# Side-chain replacements in a minibinder against a PIN domain protein

## The starting design

The starting design was a helical minibinder of 72 residues that laid its second and third helices against a PIN domain-containing protein from the Terrabacteria group. All structures and binding outcomes described here were computed rather than measured.

Target sequence: MSAKRVSKRLVIDASVGRSSGGEEATYPTSVHCRDFLKAVLDICHKVVMTPDIRDEWNKHQSEFARKWRSQMVAKRKFEFLDVPVNEELWNQIDLLAGTDKQRAEMFKDLRLLEAALVTDKTVISLDDNTARRFFSKAAAQVDELKDIVWVNPDKIEEEQPIEWLQNGANPEPDRQLGTWCDR

Starting binder sequence: NPLTPREQALKAFTERLMRRIEASPVIARKMTPQYWELELFLDEVNAGGLSEEVSDDLQAILEEYERMLDAQ

Backbone model:
Amino acid sequence: MSAKRVSKRLVIDASVGRSSGGEEATYPTSVHCRDFLKAVLDICHKVVMTPDIRDEWNKHQSEFARKWRSQMVAKRKFEFLDVPVNEELWNQIDLLAGTDKQRAEMFKDLRLLEAALVTDKTVISLDDNTARRFFSKAAAQVDELKDIVWVNPDKIEEEQPIEWLQNGANPEPDRQLGTWCDR
Amino acid sequence: NPLTPREQALKAFTERLMRRIEASPVIARKMTPQYWELELFLDEVNAGGLSEEVSDDLQAILEEYERMLDAQ
């Protein structure tokens, strides 16, 4: 019989929506983000919204993201959750941040990880150079982070993000924070 | 950006349901996820430019939530 399709609850950083541009934008990052978001809309996956994540998406209003969000709402593809701050996790991350600026940026991204931890441990974000690297290092000391899947939709050749999404958005060591090797 | 008459009606419907949820602490706690979804509906309606298909779908969801509230 047909293979079973698995629905994942994805936590998507607002910058993916902001970077998707308008429908006619041809900049590669915009195309990659738009194509990824279209795939999410067309496949069985859902997207996690918390009050904090909603607030970040509301600050970043690309033309494509506006249309995509209305379609997602209409198709009931957002999962709405209240995720309380995990103070122990915040304390552990606070100890690992080197500057006040790094700490502030990492705490904003930590809200994404907290949402992932209570759902399907899957984060979509463009920020490989700062946040992914930081949390991958943190996973060596903060065990609950190690299994979080992180995929960058702009890294077409390295991550094959749409193929991964179509194949069930599965955890794989090279995508998980604890075993990711920065390229 | 001025809203179309249909968008104005969707906005008013969304806001009415939000007020009904807010009017009872028991309902507000029980329907917190629905209330947050209604806030997102309001964001999308206020931005405007909704297609007819999206507008139809939002109307149906709002009617579903109204039935949930009426059953309280």
């Amino acid at each position: 019989m047909s293979a079973k399709r698995v629905s994942k609850r994805l936590v998507i950083d607002a910058s993916v929506g902001r970077s998707s541009g308008g429908e006619e934008a041809t900049y590669p990052t915009s195309v990659h983000c738009r194509d990824f978001l279209k795939a999410v809309l067309d496949i069985c996956h859902k997207v996690v919204m918390t009050p904090d994540i909603r607030d970040e998406w509301n600050k970043h209003q690309s033309e494509f993201a506006r249309k995509w969000r209305s379609q997602m709402v209409a198709k009931r593809k957002f999962e709405f959750l209240d995720v309380p701050v995990n103070e122990e996790l915040w304390n552990q991350i606070d100890l690992l941040a080197g500057t006040d600026k790094q700490r502030a940026e990492m705490f904003k991204d930590l809200r994404l990880l907290e949402a992932a931890l209570v759902t399907d441990k899957t984060v979509i974000s463009l920020d490989d150079n700062t946040a992914r690297r930081f949390f991958s290092k943190a996973a060596a000391q903060v065990d609950e982070l190690k299994d979080i899947v992180w995929v960058n939709p702009d890294k077409i050749e390295e991550e094959q993000p749409i193929e991964w999404l179509q194949n069930g958005a599965n955890p794989e060591p090279d995508r998980q924070l604890g075993t990711w090797c920065d390229r | 950006n001025p809203l179309t008459p249909r968008e104005q009606a969707l906005k008013a419907f969304t806001e009415r349901l939000m007020r009904r949820i807010e009017a009872s602490p028991v309902i507000a706690r029980k329907m917190t996820p629905q209330y947050w979804e209604l806030e997102l509906f309001l964001d999308e309606v206020n931005a405007g430019g909704l297609s007819e298909e999206v507008s139809d779908d939002l109307q149906a969801i709002l009617e579903e939530y109204e039935r949930m509230l009426d059953a309280q």

The binder covered a nonpolar patch formed by target Val73, Ala74, Phe78 and Phe80. Its second helix supplied Trp36, Leu40 and Phe41, and its third supplied Val54, Leu58 and Ile61. Around this core, acidic binder side chains paired with a rim of target arginines: Arg54, Arg66, Arg69 and Arg76. Each variant was made from, and compared with, the best design so far, called the incumbent.

## The edges of the nonpolar patch

The first variant changed binder valine 54 to asparagine and glutamate 64 to aspartate, both in the third helix. The valine had rested on target Ser70, Gln71 and Ala74, and the glutamate had formed a salt bridge with target Arg76. The variant came out behind in the prediction and could not be placed reliably on the target. Asparagine may have been too polar for its site, or aspartate too short to reach the arginine.

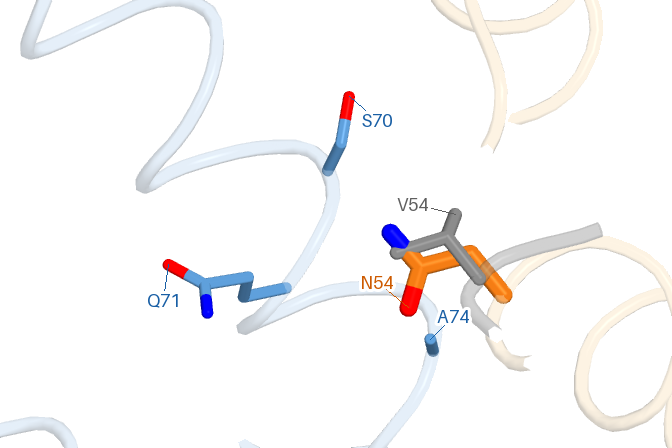
Binder valine 54 to asparagine beside target Ser70, Gln71 and Ala74, with the old side chain in gray, the new one in orange and target residues in blue. The close-ups each come from a single predicted structure, whose polar contacts are dashed; only those that persist from model to model count as bonds in the text.

In the binder's second helix, tryptophan 36 was changed to leucine and glutamate 37 to valine. The tryptophan had covered target Phe80, Leu81 and Asp82, while the glutamate had touched Phe80 and paired with Arg76. This variant ranked far lower than the starting design. No dependable pose emerged, but the loss of a broad aromatic face, a charge pair or both could have been responsible.

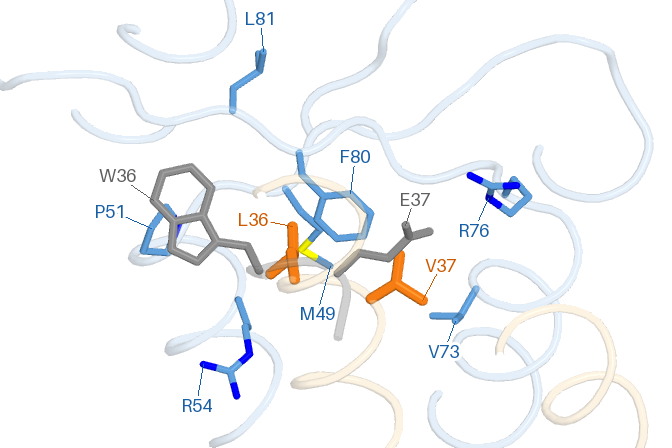
Binder tryptophan 36 to leucine and glutamate 37 to valine, overlaid on the earlier pose near target Arg76, Phe80 and Leu81.

Binder tryptophan 36 to tyrosine, at the same site beside target Phe80, was combined with glutamate 44 to leucine. Glu44 had formed salt bridges with target Arg66 and Arg69 and lain against Ser70. The pair was predicted to stabilize the complex greatly, and both replacements were carried forward. Tyr36 kept the tryptophan's contacts, reached target Pro51 and hydrogen-bonded to Asp82, while Leu44 met target Arg69, Ser70 and Val73. Binder Pro33 also settled against target Phe80, and binder Val54 left target Gln71. A wider nonpolar core may have outweighed the lost salt bridges, although neither replacement was tested alone.

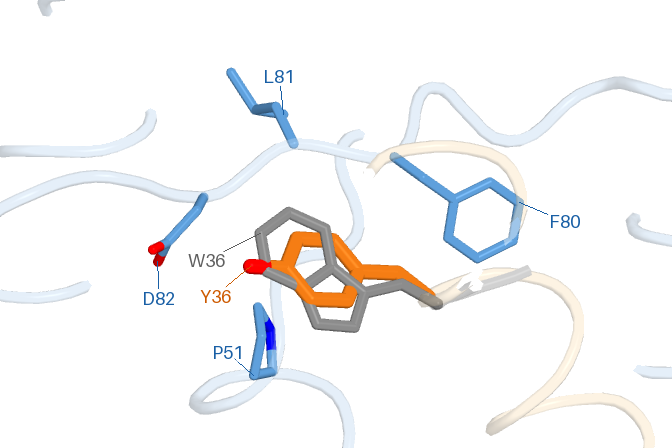
Binder tryptophan 36 to tyrosine among target Pro51, Phe80, Leu81 and Asp82.

## The second helix and its adjoining loop

The next variant changed binder leucine 44 to tyrosine and glycine 49 to asparagine. The leucine had sat against target Arg69, Ser70 and Val73, whereas the glycine, in the loop, had no consistent partner. The result fell far behind the incumbent in the prediction, and its placement was uncertain. Tyrosine may have been too bulky for the leucine's space, or the loop may have needed glycine's flexibility.

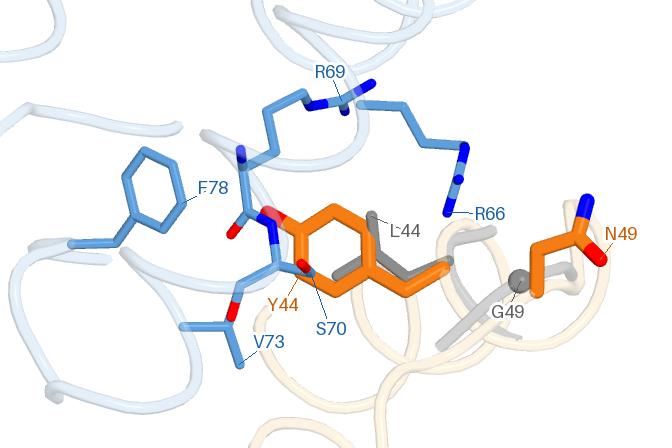
Binder leucine 44 to tyrosine and glycine 49 to asparagine, overlaid on the earlier pose near target Arg66, Arg69, Ser70 and Val73.

Binder glutamate 37 to threonine was paired with glycine 49 to tryptophan. Of the old residues, only the glutamate had engaged the target, at Arg76 and Phe80. The combination ranked far lower and yielded no trustworthy pose. Short, branched threonine has less reach than glutamate and suits a helix less well, but a large side chain in the loop could also have done the damage.

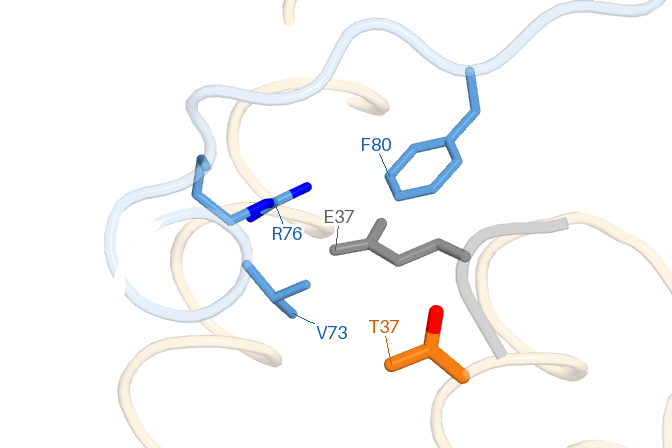
Binder glutamate 37 to threonine, overlaid on the earlier pose near target Val73, Arg76 and Phe80.

## The surface around target Val73 and Arg54

At the center of the interface, binder leucine 40 was changed to phenylalanine and phenylalanine 41 to alanine. Leu40 had nestled among target Arg54, Val73, Phe78 and Phe80, and Phe41 had touched Val73. These replacements were predicted to destabilize the complex. Phe40 kept the leucine's partners and added target Met49 and Arg69, but Ala41 made no lasting contact, and binder Glu39 lost its salt bridge to target Arg54. The larger ring apparently did not make up for the losses beside it.

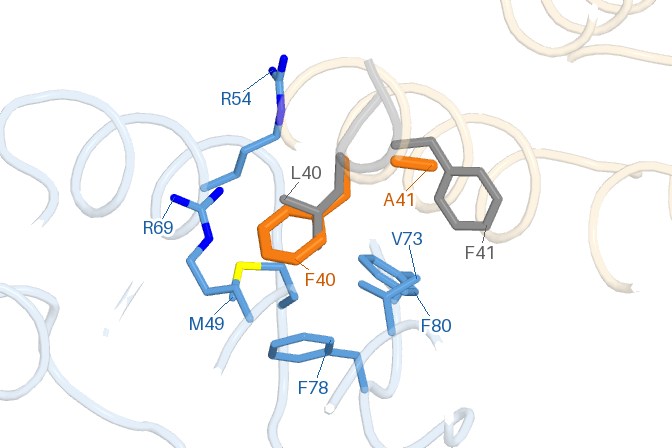
Binder leucine 40 to phenylalanine and phenylalanine 41 to alanine, with target Met49, Arg54, Arg69, Val73, Phe78 and Phe80.

Another variant changed binder glutamate 39 to glutamine and leucine 58 to phenylalanine. In the incumbent, the glutamate had paired with target Arg54, and the leucine had reached from the third helix to target Val73. The variant came out ahead in the prediction and became the incumbent. Gln39 still lay against the arginine without the salt bridge, while Phe58 spread over target Ser70, Val73 and Ala74. Fuller coverage of that target helix was a plausible cause, though the two effects were not separated.

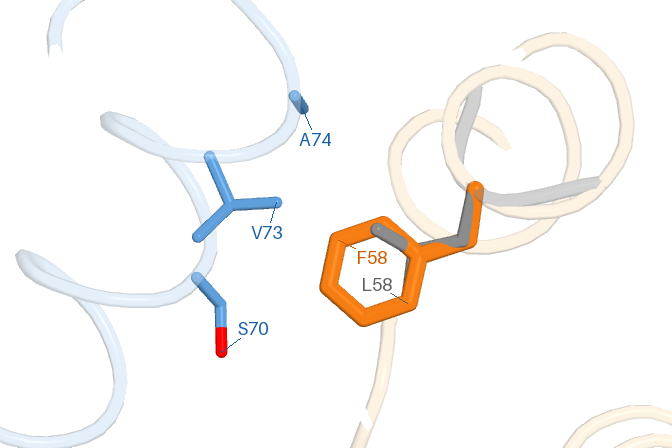
Binder leucine 58 to phenylalanine against target Ser70, Val73 and Ala74.

Binder glutamine 39 to lysine was then tried with leucine 40 to arginine. Both old residues had touched target Arg54, and the leucine had also met Val73, Phe78 and Phe80. This design ranked far lower, with no reliable model of the complex. Positive charges were probably unwelcome beside the target arginine, particularly one buried in the nonpolar core.

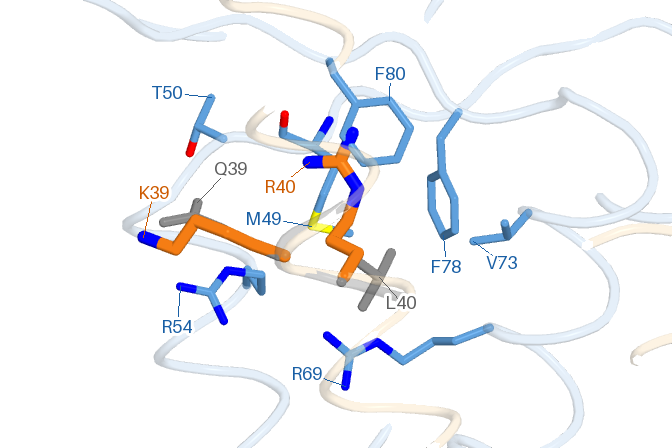
Binder glutamine 39 to lysine and leucine 40 to arginine, overlaid on the earlier pose near target Arg54, Val73, Phe78 and Phe80.

Binder tyrosine 36 to tryptophan was combined with aspartate 43 to glutamate. The tyrosine had covered target Pro51, Phe80, Leu81 and Asp82, and the aspartate had made a salt bridge to target Arg54 and a hydrogen bond to target Asn58. The prediction put this variant behind. Glu43 preserved both polar links, but Trp36 did not contact target Phe80. Target Arg54 also lost its contact with binder Leu40 while gaining a hydrogen bond to binder Gln39. Either larger side chain may have shifted the packing unfavorably.

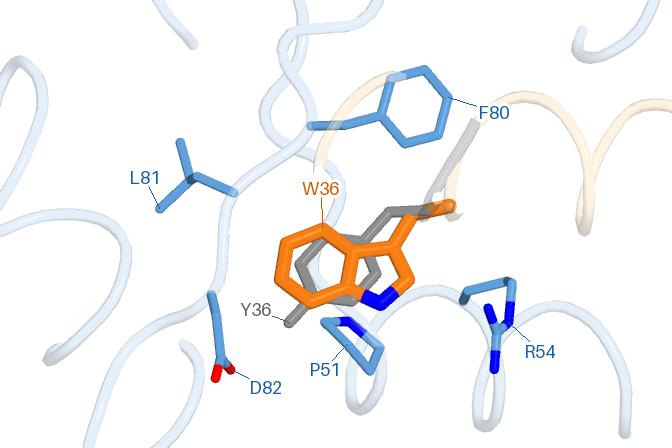
Binder tyrosine 36 to tryptophan among target Pro51, Arg54, Phe80, Leu81 and Asp82.

## The third helix and target Arg76

The following variant changed binder glycine 48 to aspartate and phenylalanine 58 to threonine. The backbone of this loop glycine had hydrogen-bonded to target Arg66, and the ring had covered target Ser70, Val73 and Ala74. A large destabilization of the complex was predicted. Asp48 only grazed the arginine and Thr58 had no regular partner, although binder Glu37 regained a salt bridge to target Arg76 that came and went between models. Lost packing and an altered loop were both plausible causes.

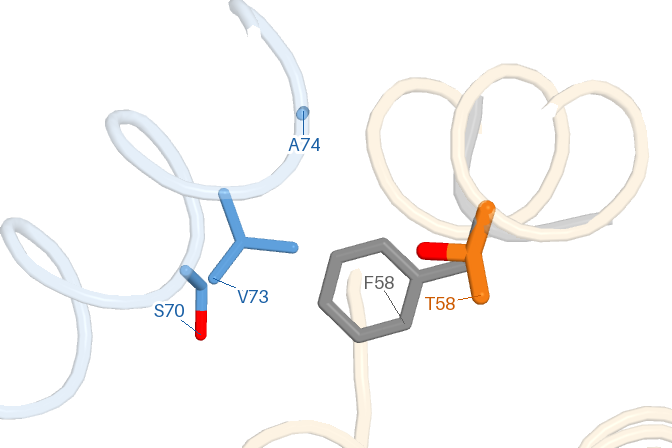
Binder phenylalanine 58 to threonine opposite target Ser70, Val73 and Ala74.

Binder glutamate 64, which had formed a salt bridge with target Arg76, was changed to glutamine on its own. The variant ranked about level with the incumbent and was not adopted. Gln64 hydrogen-bonded to the arginine, which also paired with binder Glu37. A charge at position 64 therefore seemed dispensable when a polar side chain of similar length remained.

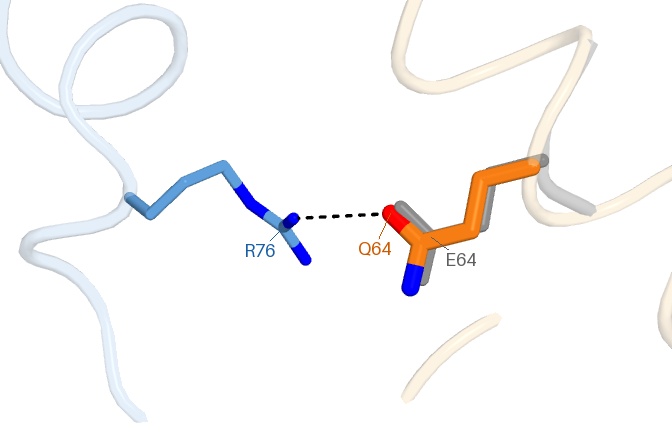
Binder glutamate 64 to glutamine beside target Arg76.

Binder glutamate 37 to asparagine was tested with isoleucine 61 to valine. In the incumbent, these residues had leaned on target Phe80 and Arg76, respectively. The variant came out far behind in the prediction. Both shorter side chains kept those partners, so the contacts did not explain the drop.

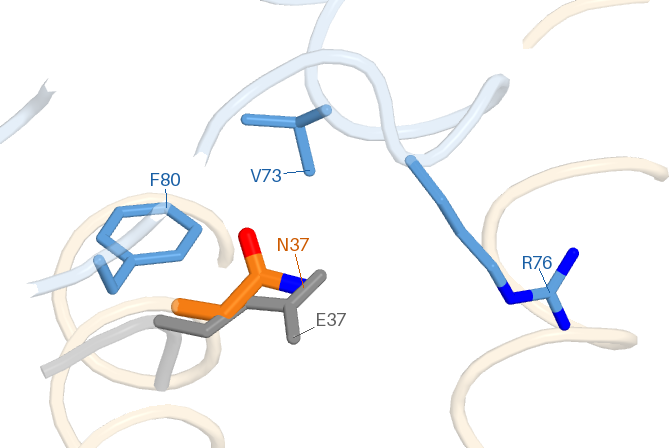
Binder glutamate 37 to asparagine near target Val73, Arg76 and Phe80.

A single replacement, binder phenylalanine 58 to asparagine, altered the residue lying over target Ser70, Val73 and Ala74. It was predicted to destabilize the complex severely. The asparagine merely brushed Val73 and Ala74, and added polar links from binder Tyr36 to target Asp82 and from binder Glu37 to target Arg76 did not compensate. Consistent with the threonine variant, this suggested that position 58 needed a sizable nonpolar side chain.

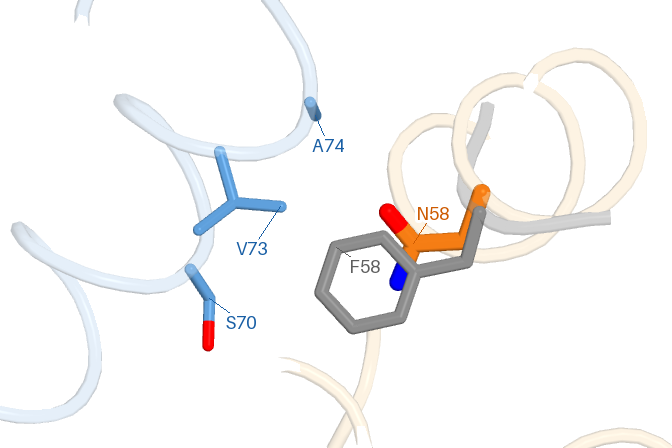
Binder phenylalanine 58 to asparagine opposite target Ser70, Val73 and Ala74.

## The core and its flanking positions

Binder leucine 40 to isoleucine was accompanied by aspartate 57 to phenylalanine. The leucine had contacted target Arg54, Val73, Phe78 and Phe80, and the aspartate had rested on target Ala74. The pair ranked far lower. Ile40 touched target Met49, Arg54 and Phe80 but no longer Val73 or Phe78. Phe57 found no partner beyond Ala74, and binder Tyr36 gained a hydrogen bond to target Asp82. Isoleucine, which branches closer to the backbone, may have fitted the core poorly, though a cost from Phe57 could not be excluded.

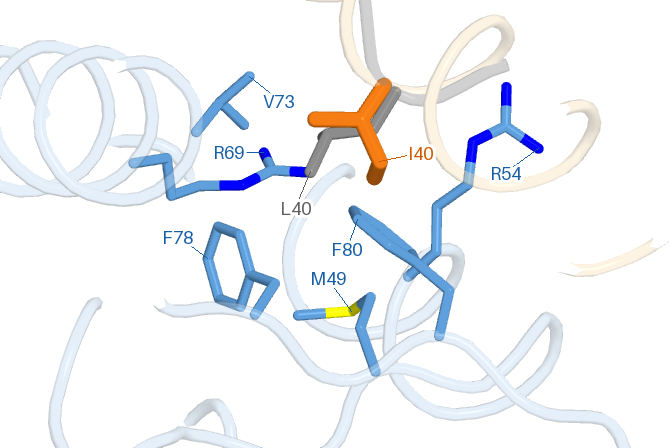
Binder leucine 40 to isoleucine among target Met49, Arg54, Val73, Phe78 and Phe80.

Binder phenylalanine 41, which had touched target Val73, was next changed to isoleucine alone. This variant ranked higher and became the incumbent. Ile41 kept the same partner, while binder Ile61 also reached target Val73 and binder Glu37 paired with target Arg76. A side chain smaller than phenylalanine, yet large enough to keep the contact that alanine had lost, may have let its neighbors settle closer.

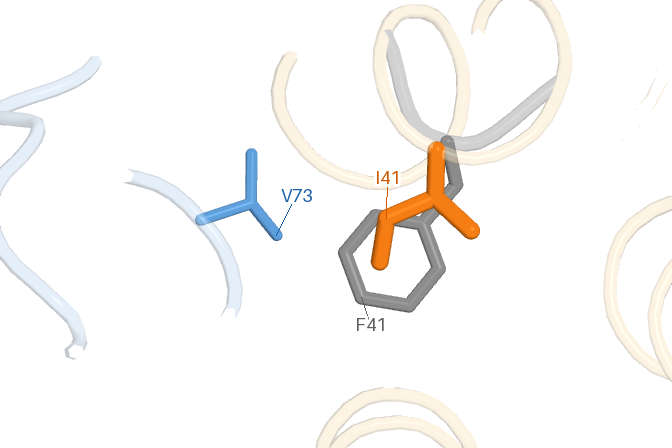
Binder phenylalanine 41 to isoleucine beside target Val73.

On either side of the binder's loop, alanine 47 was changed to tyrosine and valine 54 to leucine. The alanine had lain against target Arg66, and the valine by then only skimmed target Ser70. The prediction was essentially unchanged, and the incumbent stayed. Tyr47 remained on Arg66, and Leu54 made fuller contact with target Ser70 and Gln71. These peripheral sites appeared to tolerate extra bulk without a net benefit.

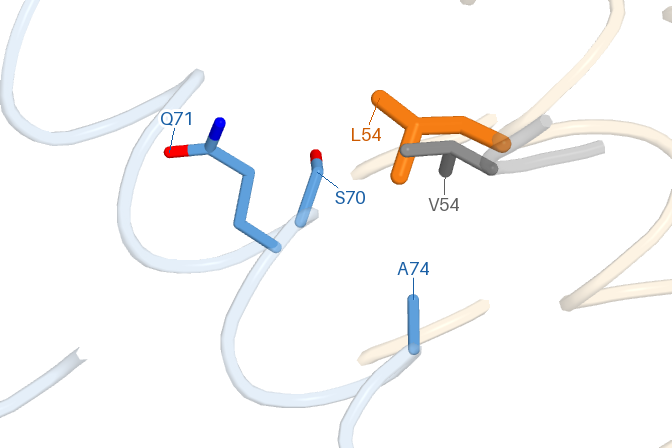
Binder valine 54 to leucine near target Ser70, Gln71 and Ala74.

Binder glutamate 37 to lysine was combined with alanine 47 to isoleucine. The glutamate had paired with target Arg76 and touched Phe80, and the alanine had contacted target Arg66. This variant came out behind in the prediction. Ile47 kept its partner, and Lys37 still lay on Phe80 but brought a positive charge near Arg76. That arginine lost its contact with binder Ile61 and its hydrogen bond to binder Tyr65, suggesting that repulsion had displaced it.

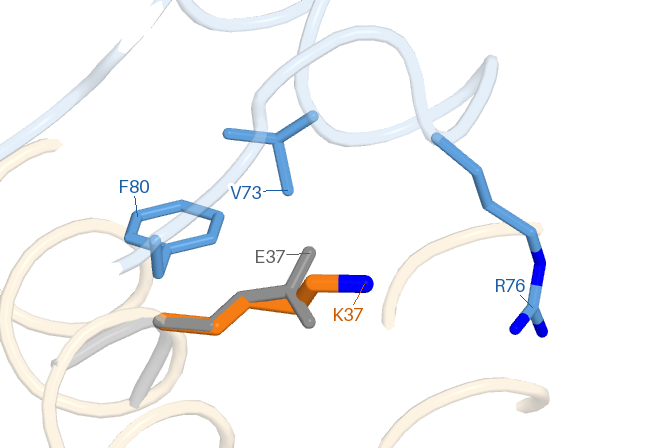
Binder glutamate 37 to lysine near target Val73, Arg76 and Phe80.

## The interface as a whole

The best design ranked far higher than the start, and its interface was predicted with confidence. It carried tryptophan 36 to tyrosine, glutamate 39 to glutamine, phenylalanine 41 to isoleucine, glutamate 44 to leucine and leucine 58 to phenylalanine.

Final binder sequence: NPLTPREQALKAFTERLMRRIEASPVIARKMTPQYYELQLILDLVNAGGLSEEVSDDFQAILEEYERMLDAQ

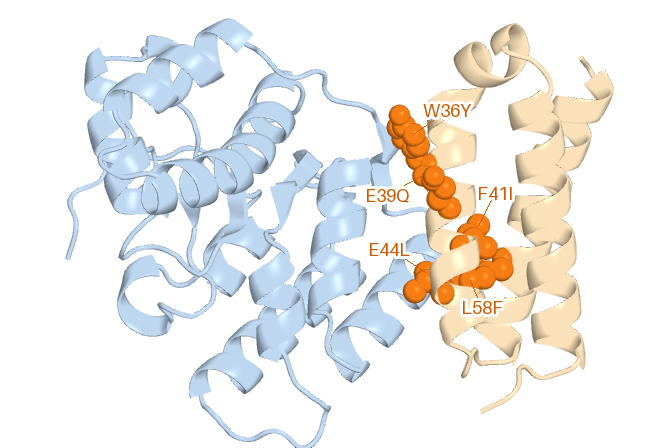
The final complex, with the target in pale blue, the binder in pale orange and side chains that differ from the start as orange spheres.

The predictions favored a closely fitted nonpolar core around target Val73, built from binder Leu40, Ile41, Leu44, Phe58 and Ile61, with Tyr36 covering the target strand at Phe80 and Leu81. Single replacements supported isoleucine over phenylalanine at position 41 and phenylalanine over a small polar residue at 58. The other core preferences were inferred from paired replacements and were less certain.

At the rim, the favored design kept binder Glu37, Glu64 and Tyr65 facing target Arg76, and binder Asp43 facing target Arg54 and Asn58. Not every salt bridge was needed, since glutamine served at binder positions 39 and 64, and leucine at 44. On the binder, the predictions favored avoiding positive charge at 37, 39 and 40, shorter side chains at 37, small polar residues at 58, an aromatic ring at 44, departures from leucine at 40, and the loss of loop glycines 48 and 49.